The target was subunit 7 of the NADH dehydrogenase [ubiquinone] 1 beta subcomplex from Brassica, a small component of mitochondrial complex I. Its site combined helical surfaces with neighbouring loops, and the binder was an antibody Fv made of heavy chain (HC) and light chain (LC) variable domains.

Target sequence: MEVPGSSKKMIATQDEMVAARVPLGYRDQCAHLLIPLNKCRQAEFFLPWKCEDERHVYEKCEYELVMERMLAMQKIREEEAKAKQIKLQGTALL

Starting design: VH: QVQLQQPGAELVMPGASVKLSCKASGYTFTDFAMHWVKQRPGEGLEWIGEIRTSVGRTNDNQKFKGKATLTVDKSSSTAYMQLSSLTSEDSAVYYCARGDPILIGWYVMDYWGQGTSVTVSS VL: DIQMTQSPSSLSASLGGKVTITCKASQDIEDDLAWYQHKPGKGPRLLIHYASNLHPGIPSRFSGSGSGRDYSFSISNLEPVDIATYYCLQTFDIPTFGAGTKLELK

Folding the sequences together gives this model.
Amino acid sequence: MEVPGSSKKMIATQDEMVAARVPLGYRDQCAHLLIPLNKCRQAEFFLPWKCEDERHVYEKCEYELVMERMLAMQKIREEEAKAKQIKLQGTALL
Amino acid sequence: QVQLQQPGAELVMPGASVKLSCKASGYTFTDFAMHWVKQRPGEGLEWIGEIRTSVGRTNDNQKFKGKATLTVDKSSSTAYMQLSSLTSEDSAVYYCARGDPILIGWYVMDYWGQGTSVTVSS
Amino acid sequence: DIQMTQSPSSLSASLGGKVTITCKASQDIEDDLAWYQHKPGKGPRLLIHYASNLHPGIPSRFSGSGSGRDYSFSISNLEPVDIATYYCLQTFDIPTFGAGTKLELK
């Protein structure tokens, strides 16, 4: 289930993600940063000390996206708990 | 230590469904993708699909569309694959495997479970 | 889908010897190729990724090379623990495995 409410917009186009062969599970609002990271990783033969700037920018974008989703889910759960409590109070009055 | 725990065997009836589990430990489950791979007796390996565990989005081999459904339970660090409408062609060993597209590349699987042997018998 | 033609299907070799296995892709896969070792009753083990990059913890007697469509994998100084089936995997697009090479000792 996808959680709505992210303030980040899709910057990478469908054509760009297809051309770069981005796996479907990674086609999100941070994909425009993943594409250059993958190109850098390949050009540097996946050496772990290379592409640090590209990795940092991508990881920061993904962290922000995850944090927004977590906060949105917390808000939804709080509203559902309030609604359930109101319904129980209403039922008890009958 | 990275471990992917799978049940050893499942015996199921034709036409039924089975839900295979893969419990991860020794790493942060949501930082990695989980892949599933099929091996029929005496045959090679086939990639079924992957799921990005943090968001539950999948990338599936078209050959298994309608057959395999990938899901995760983040709270238990467990990945699942449901196989539906089972036939004898589905009798195989099914592996789960971890992937890290940032460090080792897309679709590369660095740690694997021991596999679950599924037998479909009448 | 990208087809991987792995050769040979089986090998017999002596301890301490060297073997070479090849995989040919149906198109250029830009070094997006991994090699796996698979022993019965166990999960496959990643040996090499990106055609030639040895995975951490894998002995240096394992090696990979190649480019474009043509890739090779070699084991030198063969040991009894190397008895296994070996697979290539292209990771350029939707992944596909080679048919495998079963290694036996003479």

Residues were numbered sequentially along each chain, and those without an HC or LC label belong to the target. Nothing was measured: every structure was predicted, and every effect on binding was a computational judgement of the modelled interface.

The first step changed Y to F at LC position 50, where the tyrosine lay against target Q42 and F46. Predicted binding was about the same, and the starting design was retained. The phenylalanine kept both contacts, which suggested that the ring mattered more here than its hydroxyl. Elsewhere, HC R52 lost its packing against G25 without evident cost.

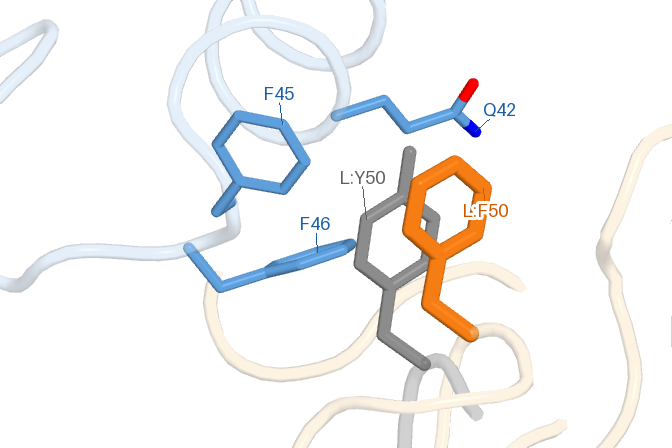
Y to F at LC position 50, with the old side chain in gray, the new one in orange and target Q42, F45 and F46 in blue. Only one of the repeated predictions is pictured each time, with dashes for its possible hydrogen bonds; the text counts only contacts that most of the models share.

The second step combined R to K at HC position 52 with W to V at HC position 106. The arginine formed salt bridges with D28 and E62, hydrogen bonded to Y58 and rested on G25 and Y26, while the tryptophan covered V22, P23, L34 and N38. The variant was far less likely to bind, by the model, and was discarded. It could not be placed reliably on the target. Lysine lacks arginine's broad hydrogen bonding group and valine is much smaller than tryptophan, so either substitution could have been responsible.

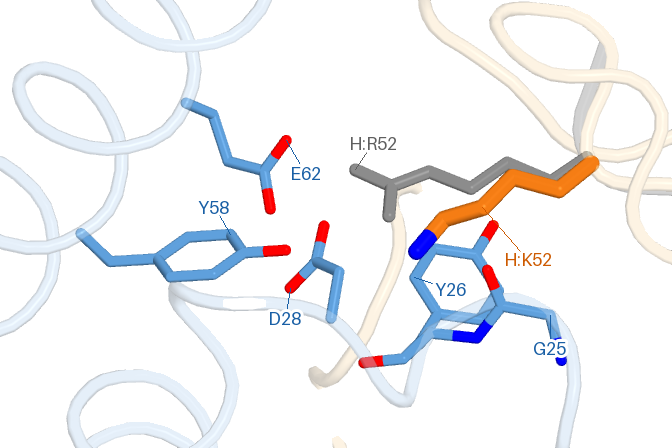
R to K at HC position 52, overlaid on the earlier pose, with target G25, Y26, D28, Y58 and E62.

Next came L to W at HC position 103, a CDR-H3 residue whose backbone hydrogen bonded to R41. This design underperformed the start by a wide margin in silico. Its binding geometry was uncertain, but a bulky indole may have been hard to accommodate where the loop's main chain approached the target helix.

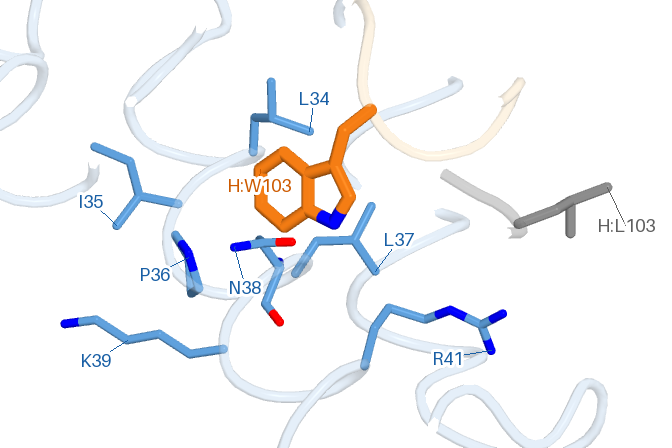
L to W at HC position 103, overlaid on the earlier pose, near target L34, L37, N38 and R41.

The fourth step changed N to G at HC position 59, where the asparagine in CDR-H2 packed against L24. The variant was predicted to bind more tightly and became the best design so far. Glycine only grazed L24 and G25, but LC D32 gained a hydrogen bond to Q42 and LC D93 came to rest against R21. Removing the side chain may have let the whole Fv settle differently, since the gains appeared on the other chain.

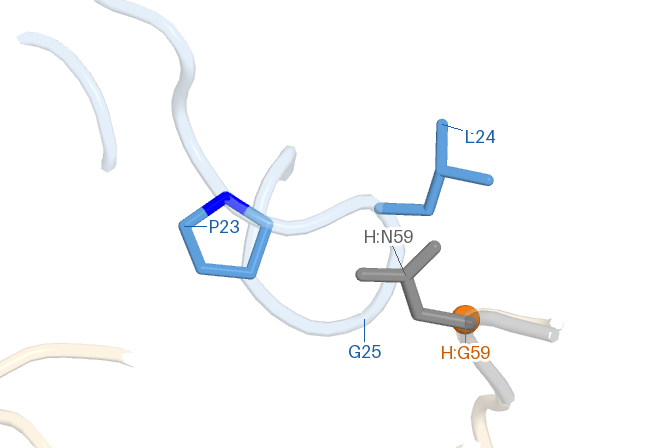
N to G at HC position 59, beside target P23, L24 and G25.

On that background, A to Y at HC position 33 was paired with D to P at LC position 32. The alanine made only glancing contact with Y26, and the aspartate supplied the new hydrogen bond to Q42. Predicted binding was much worse, and the pair was dropped. No dependable arrangement of the complex emerged. Crowding by the tyrosine was one possible cause; another was the proline, which has no polar side chain and constrains the backbone.

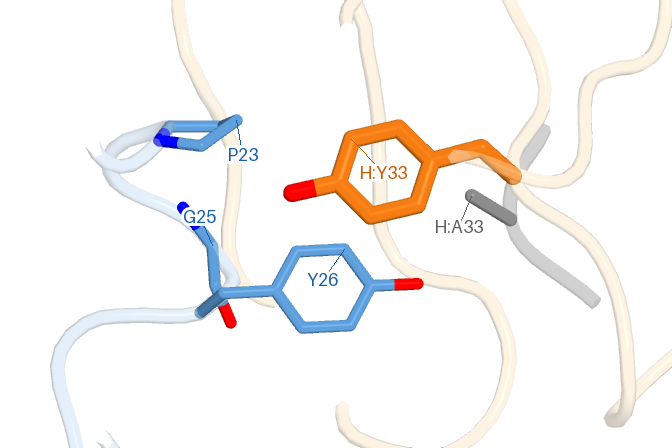
A to Y at HC position 33, with target P23, G25 and Y26.

The sixth step introduced R to K at HC position 57 and F to L at LC position 92. The arginine lay on G25 and hydrogen bonded to the backbone of G25 and R27; the phenylalanine packed against R21 and bonded to it through its own backbone. The result was predicted to bind far more weakly than the best design so far. The lysine bonded instead to the L24 backbone and touched L24 and G25, the leucine kept the packing on R21 without the hydrogen bond, and HC I102 lost contact with R55. These losses probably contributed, although the effects of the substitutions could not be separated.

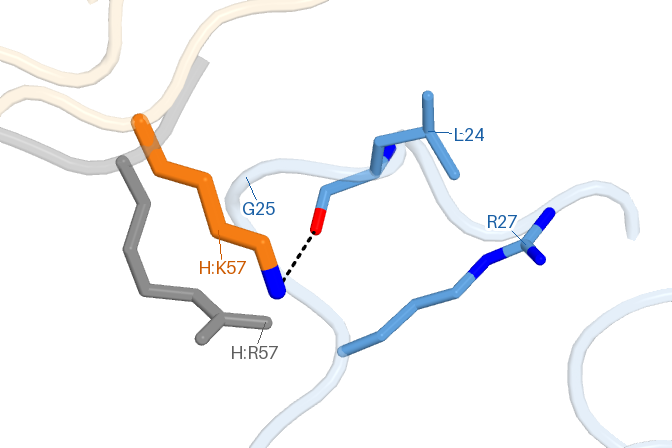
R to K at HC position 57, with target L24, G25 and R27.

The following step joined G to K at HC position 59 with L to A at HC position 103. Both old residues made only light contact in this background, the glycine with L24 and G25 and the leucine with R41, F46 and R55. The combination underperformed severely in silico and was set aside. Without a trustworthy pose, the cause remained open: lysine may have refilled the space freed by glycine, or leucine may have supported the shape of CDR-H3.

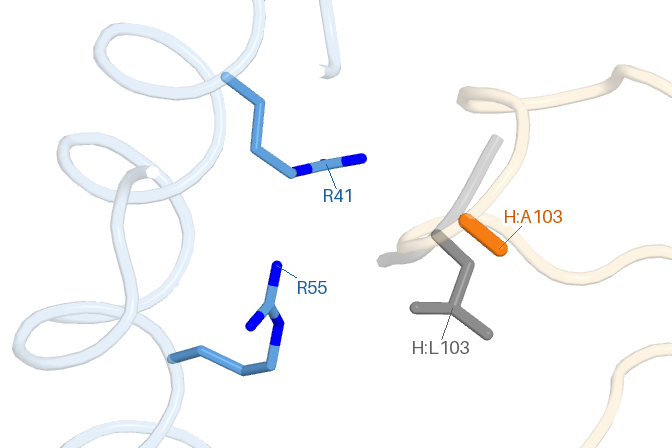
L to A at HC position 103, overlaid on the earlier pose, with target R41 and R55.

The eighth step made a single substitution, Y to S at HC position 107, whose ring rested on P23. By the model, binding became much less likely, so the tyrosine stayed. The new contacts could not be assigned with confidence. Aromatic rings pack well against proline, however, and a small polar serine probably could not replace that surface.

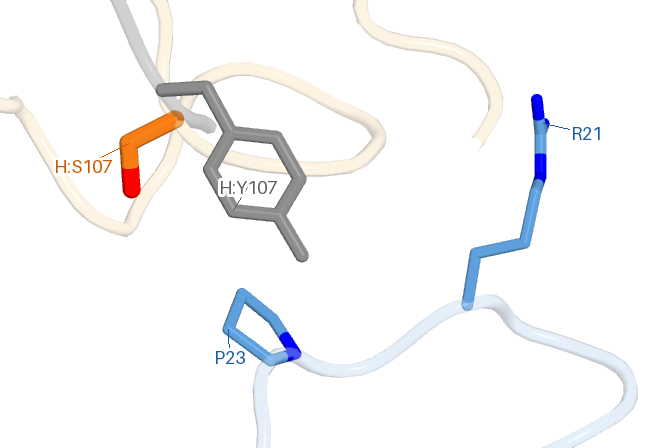
Y to S at HC position 107, with target R21 and P23.

G to Q at HC position 59 was then combined with Y to V at HC position 107, altering the glycine near L24 and G25 and the ring over P23. This variant was predicted to bind far worse than the best design so far. It had no well defined placement. The result was consistent with a need for little bulk at the former position, a ring at the latter, or both.

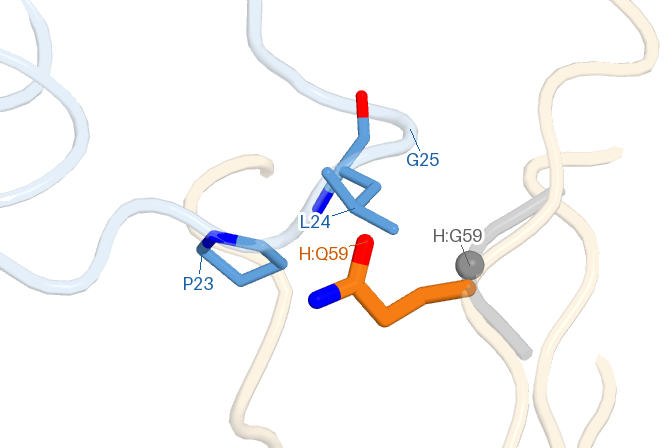
G to Q at HC position 59, overlaid on the earlier pose, with target P23, L24 and G25.

The tenth step changed F to N at LC position 92, where phenylalanine met R21 through both packing and a backbone hydrogen bond. Weaker binding was predicted, and the substitution was not kept. Asparagine still touched R21 and hydrogen bonded to it, though no longer through the backbone. A polar amide seemed a poorer partner than an aromatic face, which can lie along an arginine side chain.

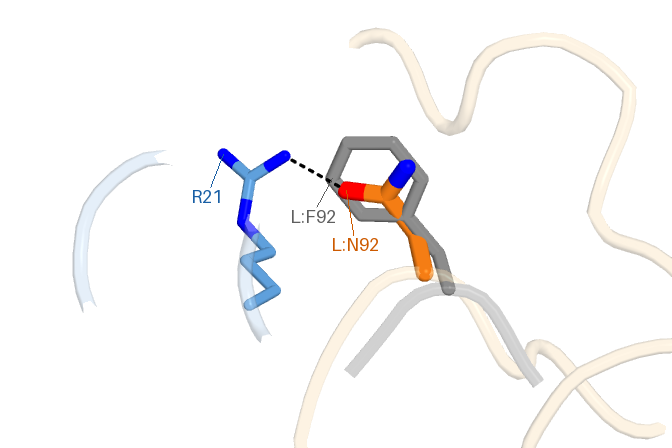
F to N at LC position 92, beside target R21.

Next was Y to R at LC position 50. In the best design so far, this tyrosine contacted Q42, F45 and F46 and hydrogen bonded to the Q42 backbone. The variant underperformed in silico and was rejected. Arginine retained packing on Q42 and F46 but lost F45 and the hydrogen bond. LC N53 also released the F45 backbone, LC D93 left R21, and LC D32 exchanged its bond to Q42 for a salt bridge with R21. A flexible, charged side chain apparently suited this aromatic patch less well than either ring.

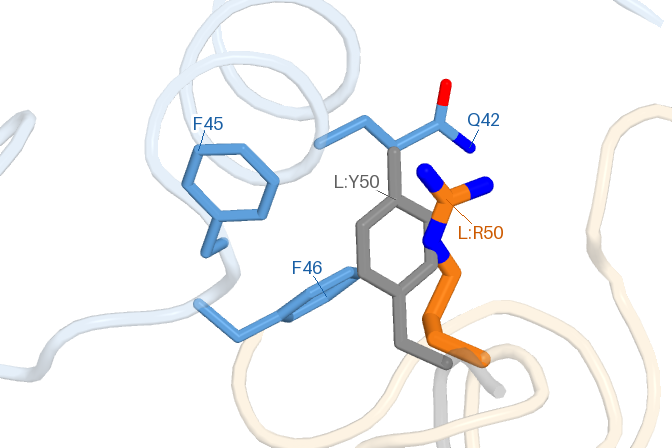
Y to R at LC position 50, with target Q42, F45 and F46.

The twelfth step changed D to N at LC position 31, which had no persistent contact with the target. Predicted binding was essentially unchanged, and the aspartate was retained. Asparagine likewise found no partner, suggesting that the charge there mattered little.

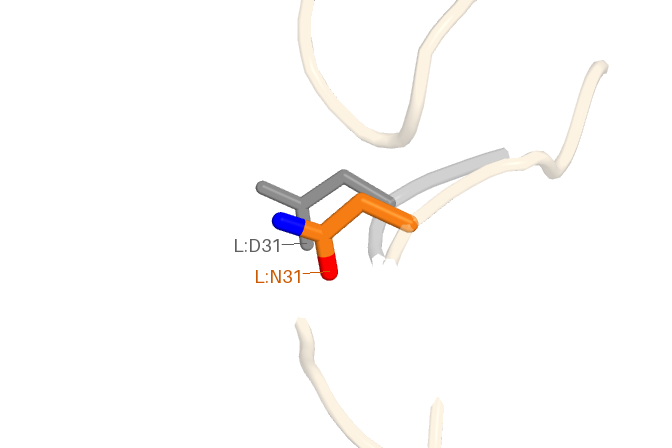
D to N at LC position 31, with no target residue near enough to be drawn.

W to S at HC position 106 followed, replacing a side chain that now spanned R21, V22, P23, L34 and N38. The design was predicted to bind much more weakly and was discarded. Serine made no lasting target contact. LC D32 again traded Q42 for a salt bridge with R21, and LC D93 lost its packing. The large indole had probably filled the space between the target's loop and helix, which serine could not span.

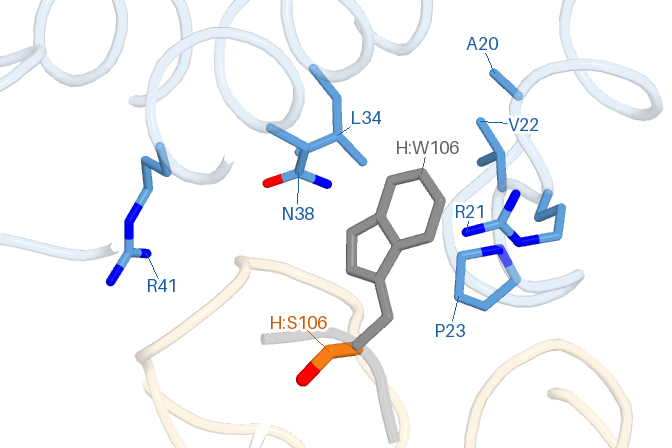
W to S at HC position 106, among target R21, V22, P23, L34 and N38.

The fourteenth step changed F to R at LC position 92, the residue that lay against R21 and bonded to it through the main chain. The model rated this variant less likely to bind, and phenylalanine remained. The new arginine still packed on R21 but brought like charges together, while the backbone bond and the LC D93 contact disappeared. Repulsion plausibly added to the loss of the ring, a loss shared with the leucine and asparagine variants.

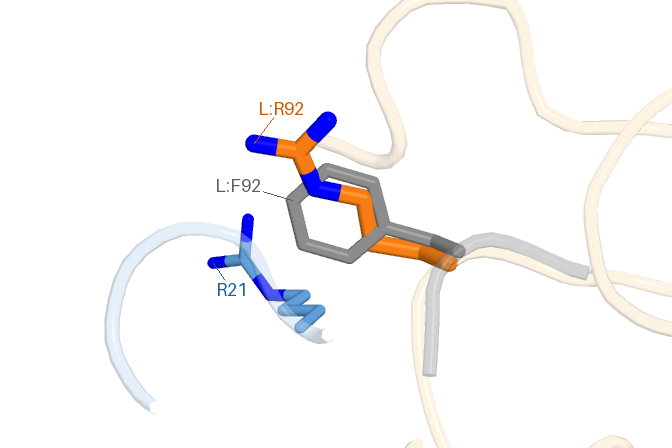
F to R at LC position 92, beside target R21.

The next step paired R to N at HC position 57 with D to Y at LC position 32. The arginine touched G25 and bonded to the G25 and R27 backbone, and the aspartate bonded to Q42. This variant outperformed the best design so far in silico and replaced it. Asparagine preserved the packing and hydrogen bond at G25 while giving up R27. Tyrosine hydrogen bonded to both N38 and Q42 and packed against Q42 and F46. Its longer reach and aromatic surface offered a plausible explanation, but neither substitution was tested alone.

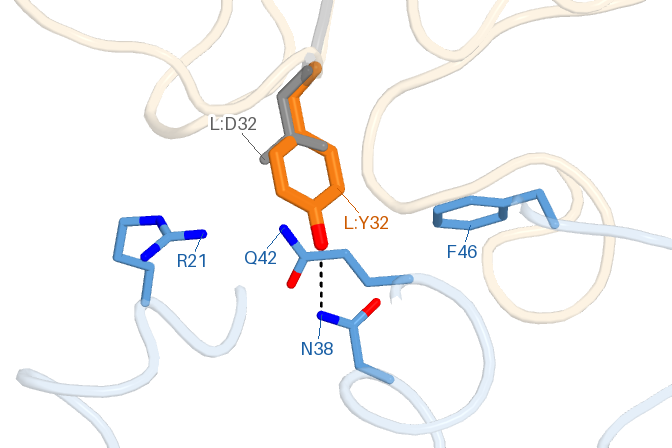
D to Y at LC position 32, with target R21, N38, Q42 and F46.

From that design, the sixteenth step made P to M at HC position 101 and Y to T at LC position 32. The proline sat against Y26, and the tyrosine engaged N38, Q42 and F46. Binding was predicted to be far worse, and neither substitution was kept. The complex could not be modelled confidently. Threonine may have been too short to reach the tyrosine's partners, and removing proline may have loosened CDR-H3.

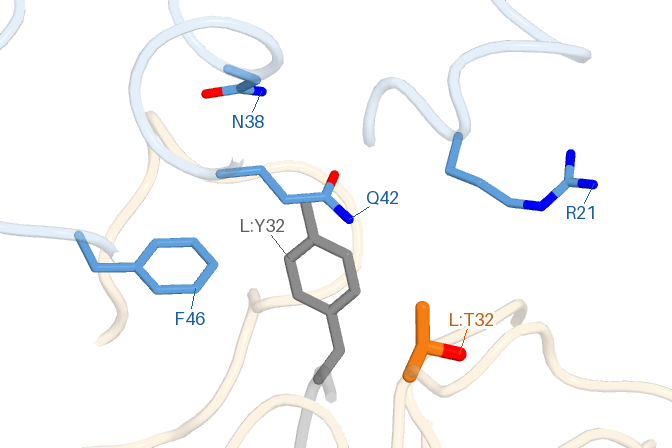
Y to T at LC position 32, with target R21, N38, Q42 and F46.

The best design overall therefore carried N to G at HC position 59, R to N at HC position 57 and D to Y at LC position 32. It was predicted to bind better than the start, with moderate confidence in its modelled interface.

Final design: VH: QVQLQQPGAELVMPGASVKLSCKASGYTFTDFAMHWVKQRPGEGLEWIGEIRTSVGNTGDNQKFKGKATLTVDKSSSTAYMQLSSLTSEDSAVYYCARGDPILIGWYVMDYWGQGTSVTVSS VL: DIQMTQSPSSLSASLGGKVTITCKASQDIEDYLAWYQHKPGKGPRLLIHYASNLHPGIPSRFSGSGSGRDYSFSISNLEPVDIATYYCLQTFDIPTFGAGTKLELK

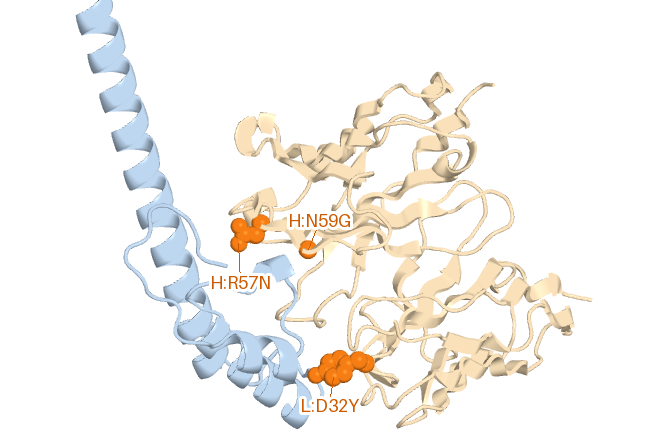
The final complex, with the target in pale blue, the binder in pale orange and the side chains that differ from the start as orange spheres.

Taken together, the predictions favored a binder that presented aromatic side chains to this site: tryptophan at HC 106 between the P23 loop and the helix bearing L34 and N38, tyrosine at HC 107 on P23, phenylalanine at LC 92 against R21, and tyrosine or phenylalanine at LC 50 beside Q42 and F46. They also favored glycine at HC 59, and tyrosine at LC 32 together with asparagine at HC 57. The preferred design retained HC R52 against acidic D28 and E62, HC P101 on Y26 and HC I102 against L37, R55 and Y58, although their individual contributions were not isolated. The predictions disfavored small replacements for the aromatic residues at HC 106 and 107, tryptophan at HC 103, where the backbone met R41, and the exchange of a ring for arginine at LC 50 or for a polar or positive side chain at LC 92.